User: The target is a spermidine synthase-like protein from Actinomycetes: MAQRAGAPRQQTWLAPSAARALRFAPADPRPGRYRTDFSVVTVAMDADRSGGWMVLLDDVLASYVDLADPTHLEFEYTRWMADIIDELPAGGLRVLHLGGAACTLPVYLQTRRPDSRQVVVEYDATLIELMRQQFGIRSSRRLKIVHDDALNALRAAPTGGYDIIIRDAFNGATTPEHLHGPLFAAEVRRVLADEGIYFANIGDRPGLALTRQLLADTASAFGLDQQRARDGRLAFICEPSVLRGRRLGNAVVAASARRLPLEGWFAATRRAALPARVTHGDRLTQYL
The starting minibinder is: SVRREMRALLRRYRAFVRALEANLRRQGTGNPRARHGFEWLLFIYYTIFLARWLKLQRRLRAQQ

Predicted structure:
Amino acid sequence: MAQRAGAPRQQTWLAPSAARALRFAPADPRPGRYRTDFSVVTVAMDADRSGGWMVLLDDVLASYVDLADPTHLEFEYTRWMADIIDELPAGGLRVLHLGGAACTLPVYLQTRRPDSRQVVVEYDATLIELMRQQFGIRSSRRLKIVHDDALNALRAAPTGGYDIIIRDAFNGATTPEHLHGPLFAAEVRRVLADEGIYFANIGDRPGLALTRQLLADTASAFGLDQQRARDGRLAFICEPSVLRGRRLGNAVVAASARRLPLEGWFAATRRAALPARVTHGDRLTQYL
Amino acid sequence: SVRREMRALLRRYRAFVRALEANLRRQGTGNPRARHGFEWLLFIYYTIFLARWLKLQRRLRAQQ
Repeated sequence: MAQRAGAPRQQTWLAPSAARALRFAPADPRPGRYRTDFSVVTVAMDADRSGGWMVLLDDVLASYVDLADPTHLEFEYTRWMADIIDELPAGGLRVLHLGGAACTLPVYLQTRRPDSRQVVVEYDATLIELMRQQFGIRSSRRLKIVHDDALNALRAAPTGGYDIIIRDAFNGATTPEHLHGPLFAAEVRRVLADEGIYFANIGDRPGLALTRQLLADTASAFGLDQQRARDGRLAFICEPSVLRGRRLGNAVVAASARRLPLEGWFAATRRAALPARVTHGDRLTQYL
Repeated sequence: SVRREMRALLRRYRAFVRALEANLRRQGTGNPRARHGFEWLLFIYYTIFLARWLKLQRRLRAQQ
């Protein structure tokens, strides 16, 4: 059994109120490679941001944790989801996260909306334990981390039980096969409250074939004809180079039975250091 | 200075890319799994680098 040598104490700059967002276990991440049930996980310090930590699964960057600021969202696709959520009326939300075991977005929401009740579903039990050991991320009264398959969790969830559902499940930068398609989208719609918002993060290649299929399946499950889809009930955001087919990248799809608060994304495109493009309205029909 | 920060950021980014390339060569450049991981890791790190670079560039212009 390998022993960890005692290292010089790392600086901690967490304020007491921020420490409450990370539960009671102290955060003491150690750079290294760790084997989990489904991955080799690399934990690495961010040389360019004090308190920042990168989590790689099988050499794919999967999460970013900022121990100094629980509201820092390094990844653009995570910030895009928060941008829409931040436009909602103040107060607690019922949130279901399918994936996201480093809990970056859940901790953000817990900090910004402390009355929320959140469930994070993660398939890799050893990854859950690694995140607890490295980053102090664990279940609490308002944030439950559950070892389960995402589709099983949806099937067991009550109809209309969540205001927000986030699909952020990656396995080697791709979405697992059973978390695609019209049956998955129909379960998402059933579990989502009537005025709720579904977000899906998707990794895609030039041509956006997976994003196009996700849009079609989601529109069908939400009962959105072309008029209702282009009336702000369905949209996606990605980098312009991804949209133009010049490189692979992430897209975030947002869907609701109600008009989405897309001002969050429009504001993001105006203030962002890195360009983003919102596809909505008439332009969205080109992808349906 | 902002310029010094920009040079350090670029050095670290270039060193990271070289490390990724070396790792891909060790695994075999025709290996589909290795190629897949390399492409995604390069994409994500480039977006982080570019965002930080553009923020620094704006700070530099504001000083002028």
Where do they meet?

Expert: The binder's second helix lies across the target's Leu61, Phe75 and Leu248, among charged loops, while its first helix reaches Asp48. Every structure and binding outcome here is computed, not measured.

User: What does p.Trp40Arg do?

Expert: It is predicted to impair binding. Trp40, in the binder's second helix, rests against the target's Gly203, Leu248 and Gly249. The mutant has no reliable placement, suggesting that arginine cannot replace a broad ring on this surface.

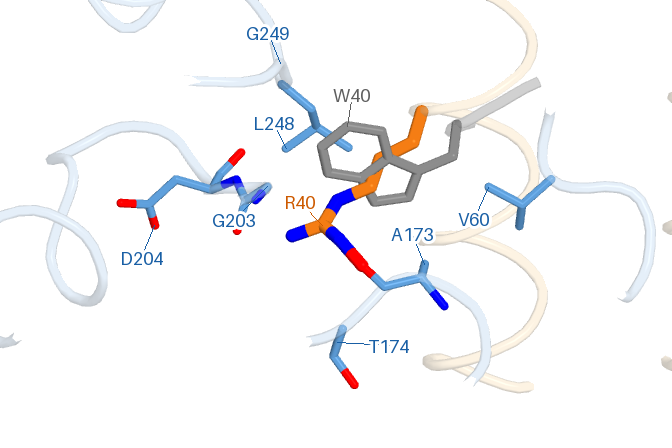
The p.Trp40Arg swap, old side chain gray and new orange, with target residues including Gly203, Leu248 and Gly249 in blue. These views use one predicted model apiece and draw its polar contacts as dashes; the discussion ignores those that don't recur across predictions.

User: And p.Arg12Ala/p.Ile44Val/p.Ile48Leu?

Expert: Computed binding goes down. Originally, Arg12 in the first helix pairs with the target's Asp48, while the two second-helix isoleucines cover its Leu61, Glu74 and Phe75. The mutant's position is uncertain, and no single swap can be blamed.

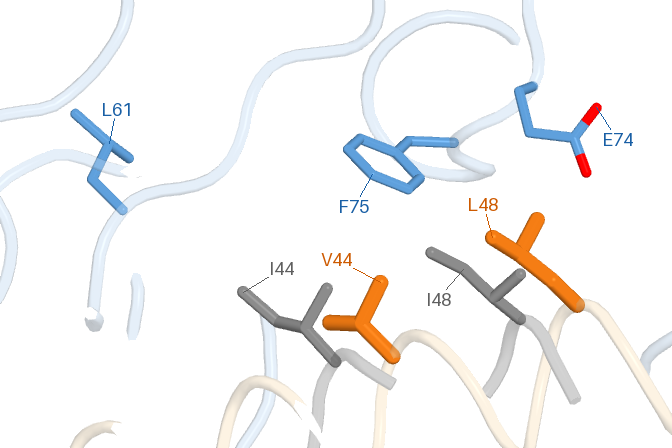
The p.Ile44Val/p.Ile48Leu swaps beside target Leu61, Glu74 and Phe75.

User: What about p.Trp40Lys?

Expert: It is predicted to destabilize the complex severely. As with arginine, no dependable arrangement emerges. The target patch around Gly203 and Leu248 seems to suit a flat aromatic group better than a flexible, charged chain.

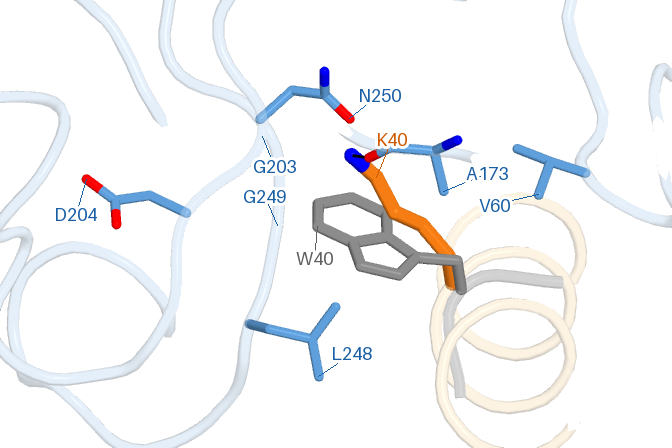
The p.Trp40Lys swap near target Gly203, Leu248 and Gly249.

User: How does p.Arg52Val fare?

Expert: Computed binding is about level, so the start remains the working design. Second-helix Arg52 forms salt bridges with the target's Asp46 and Glu74; valine finds no lasting partner, and the binder sits differently. The contacts don't explain why this is tolerated.

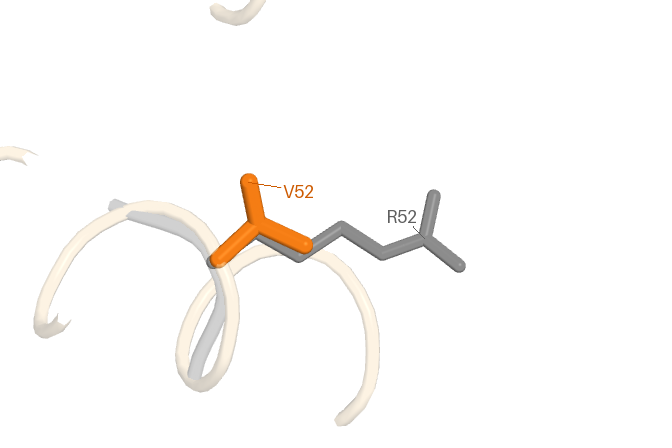
The p.Arg52Val swap, with the old binder superimposed on the new pose.

User: And p.Leu41Thr?

Expert: Computed binding goes up sharply, and this becomes the working design. Leu41, in the second helix, lies against the target's Leu56, Asp59, Val60 and Leu61. Threonine still touches Leu61 and hydrogen-bonds to the backbone of Asp59 and Leu61, so its small, hydroxyl-bearing side chain probably satisfies polar groups that leucine merely covers. Binder Arg52 also gains a hydrogen bond to target Tyr64.

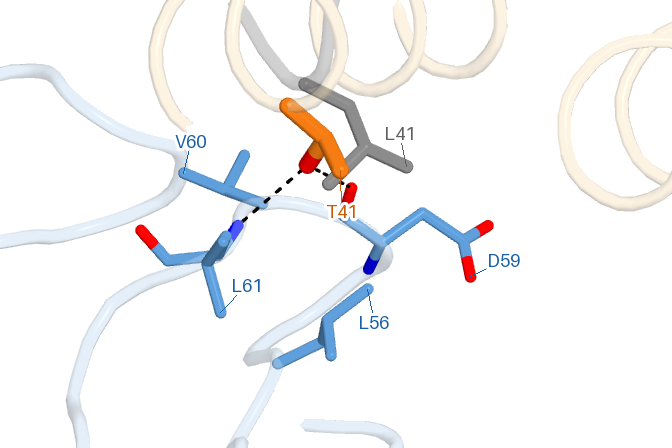
The p.Leu41Thr swap among target Leu56, Asp59, Val60 and Leu61.

User: What happens with p.Asn23Glu?

Expert: It is disfavored by the calculation. Asn23, in the first helix, hydrogen-bonds to the target's Asp59. Glutamate instead brings two negative charges together, which may account for the setback.

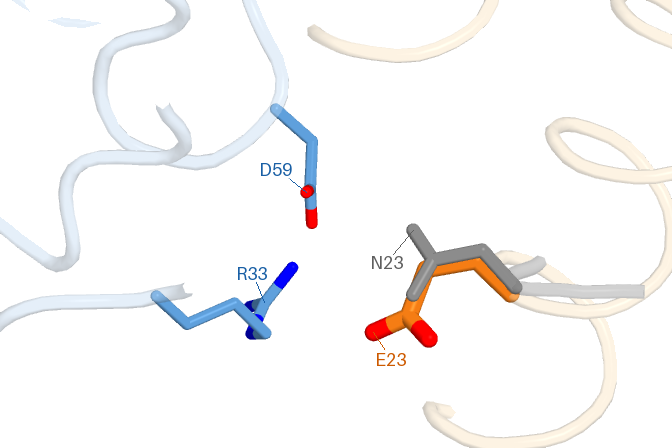
The p.Asn23Glu swap near target Arg33 and Asp59.

User: And p.Asn23Tyr?

Expert: It is predicted to impair binding greatly. Tyrosine keeps a hydrogen bond to the target's Asp59 and leans on it and Trp13. However, binder Gln27 and His36 lose their hydrogen bonds to target Asp59 and Gly172, respectively, perhaps because the bulky ring disturbs the fit.

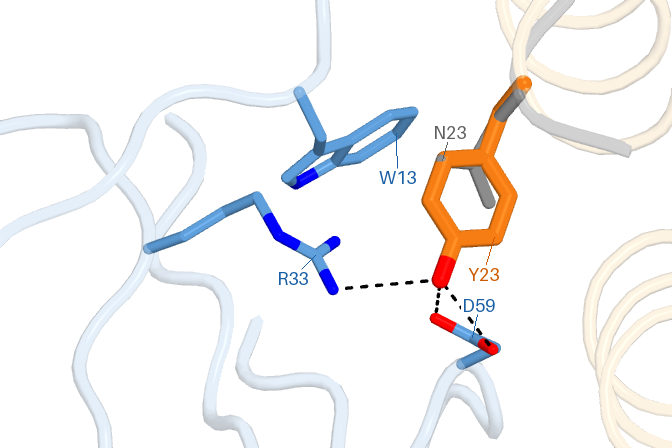
The p.Asn23Tyr swap beside target Trp13, Arg33 and Asp59.

User: What about p.Arg12His/p.Phe43Tyr/p.Lys55Arg?

Expert: This mutant is predicted to stabilize the complex and becomes the working design. His12 trades the salt bridge with target Asp48 for a hydrogen bond and adds contact with Ala47. In the second helix, Tyr43 covers the target's Arg247, Leu248 and Gly249 as phenylalanine does, while Arg55 only grazes Ala273, where lysine rests. Credit belongs to the set.

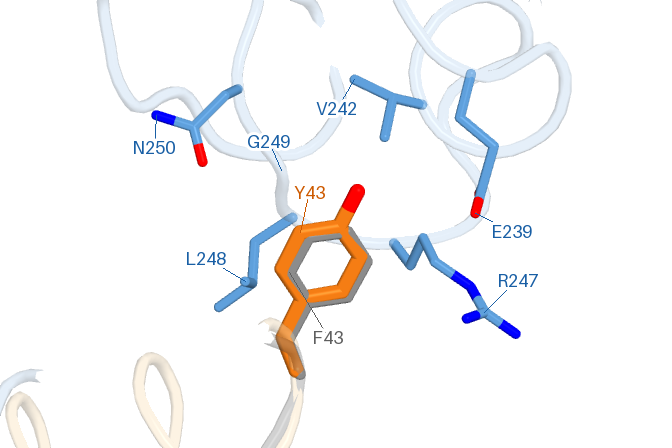
The p.Phe43Tyr swap against target Arg247, Leu248 and Gly249.

User: What does p.Ala8Lys do?

Expert: Computed binding hardly moves, and the swap is not kept. Either side chain at this first-helix position only brushes the target's Asp48.

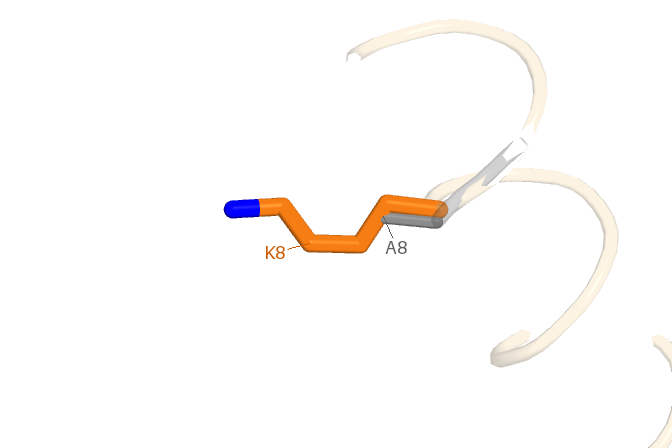
The p.Ala8Lys swap, with no target residue near enough to draw.

User: And p.Ala8Val/p.Phe16Asp/p.Tyr43Phe?

Expert: The combination is predicted to destabilize the complex. Val8 stays peripheral, Phe43 adds contact with target Val242, and binder His36 gains a hydrogen bond to target Arg205. But aspartate loses first-helix Phe16's nonpolar contact with target Met54, a plausible cause that this mutant does not isolate.

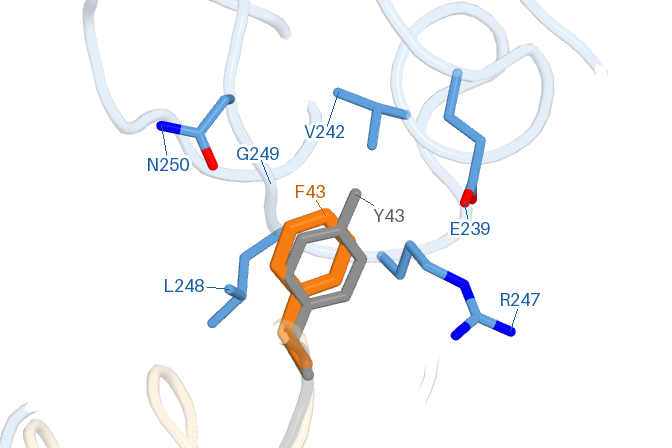
The p.Tyr43Phe swap near target Val242, Arg247, Leu248 and Gly249.

User: How does p.His36Tyr/p.Tyr43Val/p.Tyr45Trp fare?

Expert: Computed binding goes down. Along the second helix, position 36 exchanges its hydrogen bond to the target's Gly172 backbone for contact with Val60. Val43 keeps only Leu248 of its target partners, and Trp45 keeps Met54 but loses Leu61. Together these losses seem to outweigh binder Thr47's new contact with target Leu274.

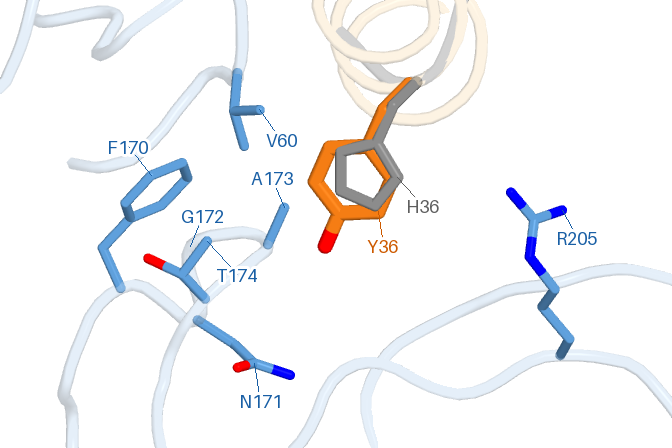
The p.His36Tyr swap near target Val60, Gly172 and Arg205.

User: And p.Glu39Tyr/p.Thr41Arg/p.Tyr43Val?

Expert: It is strongly disfavored by the calculation, and cannot be placed reliably. The swaps remove Glu39's charge opposite target Arg205, Thr41's hydroxyl and Tyr43's ring. Arginine may be too long for threonine's niche, though the three effects cannot be separated.

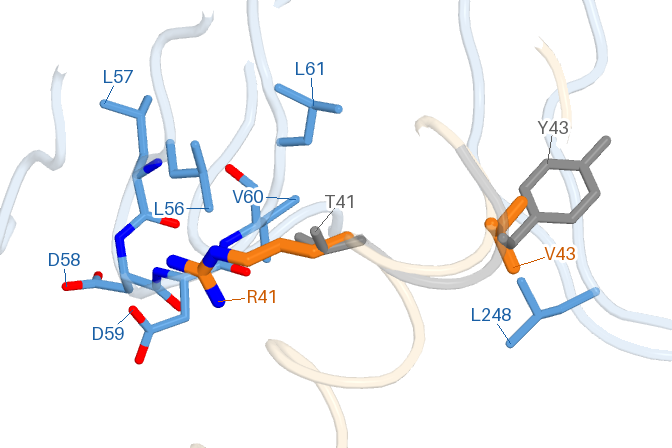
The p.Thr41Arg/p.Tyr43Val swaps superimposed on the earlier pose, near target Asp59, Leu61 and Leu248.

User: What about p.Tyr45Asn/p.Arg55Glu/p.Arg58Ala?

Expert: Computed binding goes down steeply, with no trustworthy arrangement. Tyr45 covers the target's Met54 and Leu61, whereas both arginines only skim its Ala273. Losing the ring is the likelier cause, but the altered charge could contribute.

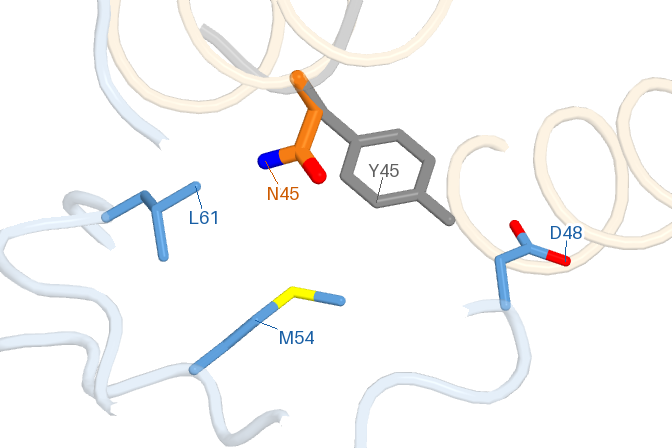
The p.Tyr45Asn swap near target Asp48, Met54 and Leu61.

User: What happens with p.Glu39Ile?

Expert: Predicted binding is essentially unchanged, and the working design stands. This second-helix position gives up its salt bridge to target Arg205 for nonpolar contact with Leu248, apparently an even trade.

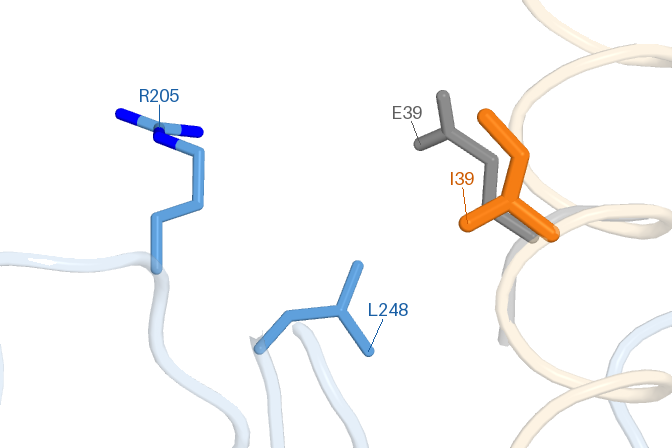
The p.Glu39Ile swap beside target Arg205 and Leu248.

User: And p.Asn23Glu on the current working design?

Expert: Computed binding holds about steady, and Asn23 stays. The hydrogen bond to target Asp59 again gives way to neighboring like charges. The contacts don't explain why a penalty appears only in the earlier design.

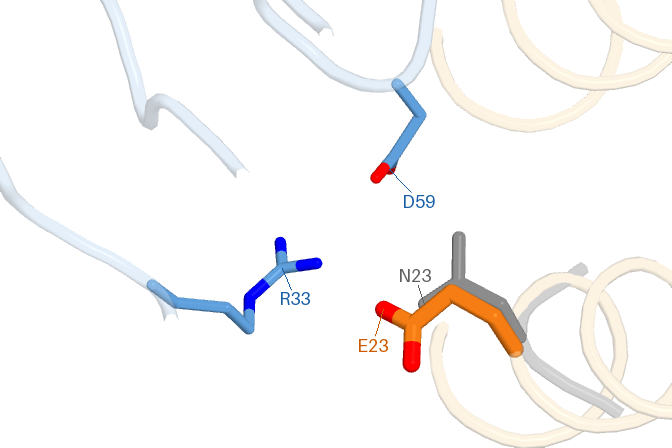
The p.Asn23Glu swap beside target Arg33 and Asp59.

User: Which design ranks highest overall?

Expert: The one carrying p.Arg12His/p.Leu41Thr/p.Phe43Tyr/p.Lys55Arg, predicted to bind far better than the start: SVRREMRALLRHYRAFVRALEANLRRQGTGNPRARHGFEWTLYIYYTIFLARWLRLQRRLRAQQ

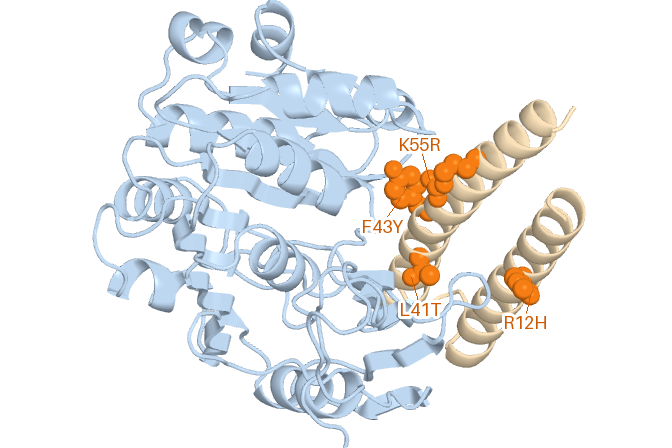
The final complex, target pale blue and binder pale orange, with side chains that differ from the start as orange spheres.

User: What does this target want from a binder?

Expert: The predictions favor tryptophan at binder position 40, against target Gly203, Leu248 and Gly249, and a small hydrogen-bonding threonine at 41, facing the target backbone at Asp59 and Leu61. On evidence from combined swaps only, they also favor aromatic rings at 16, 43 and 45, isoleucines at 44 and 48, and histidines at 12 and 36. Asparagine suits 23, while 8, 39 and 52 each tolerate the swap made there alone. The calculations argue against positive charge at 40, a bulky ring at 23 and, less consistently, an acid next to the target's Asp59.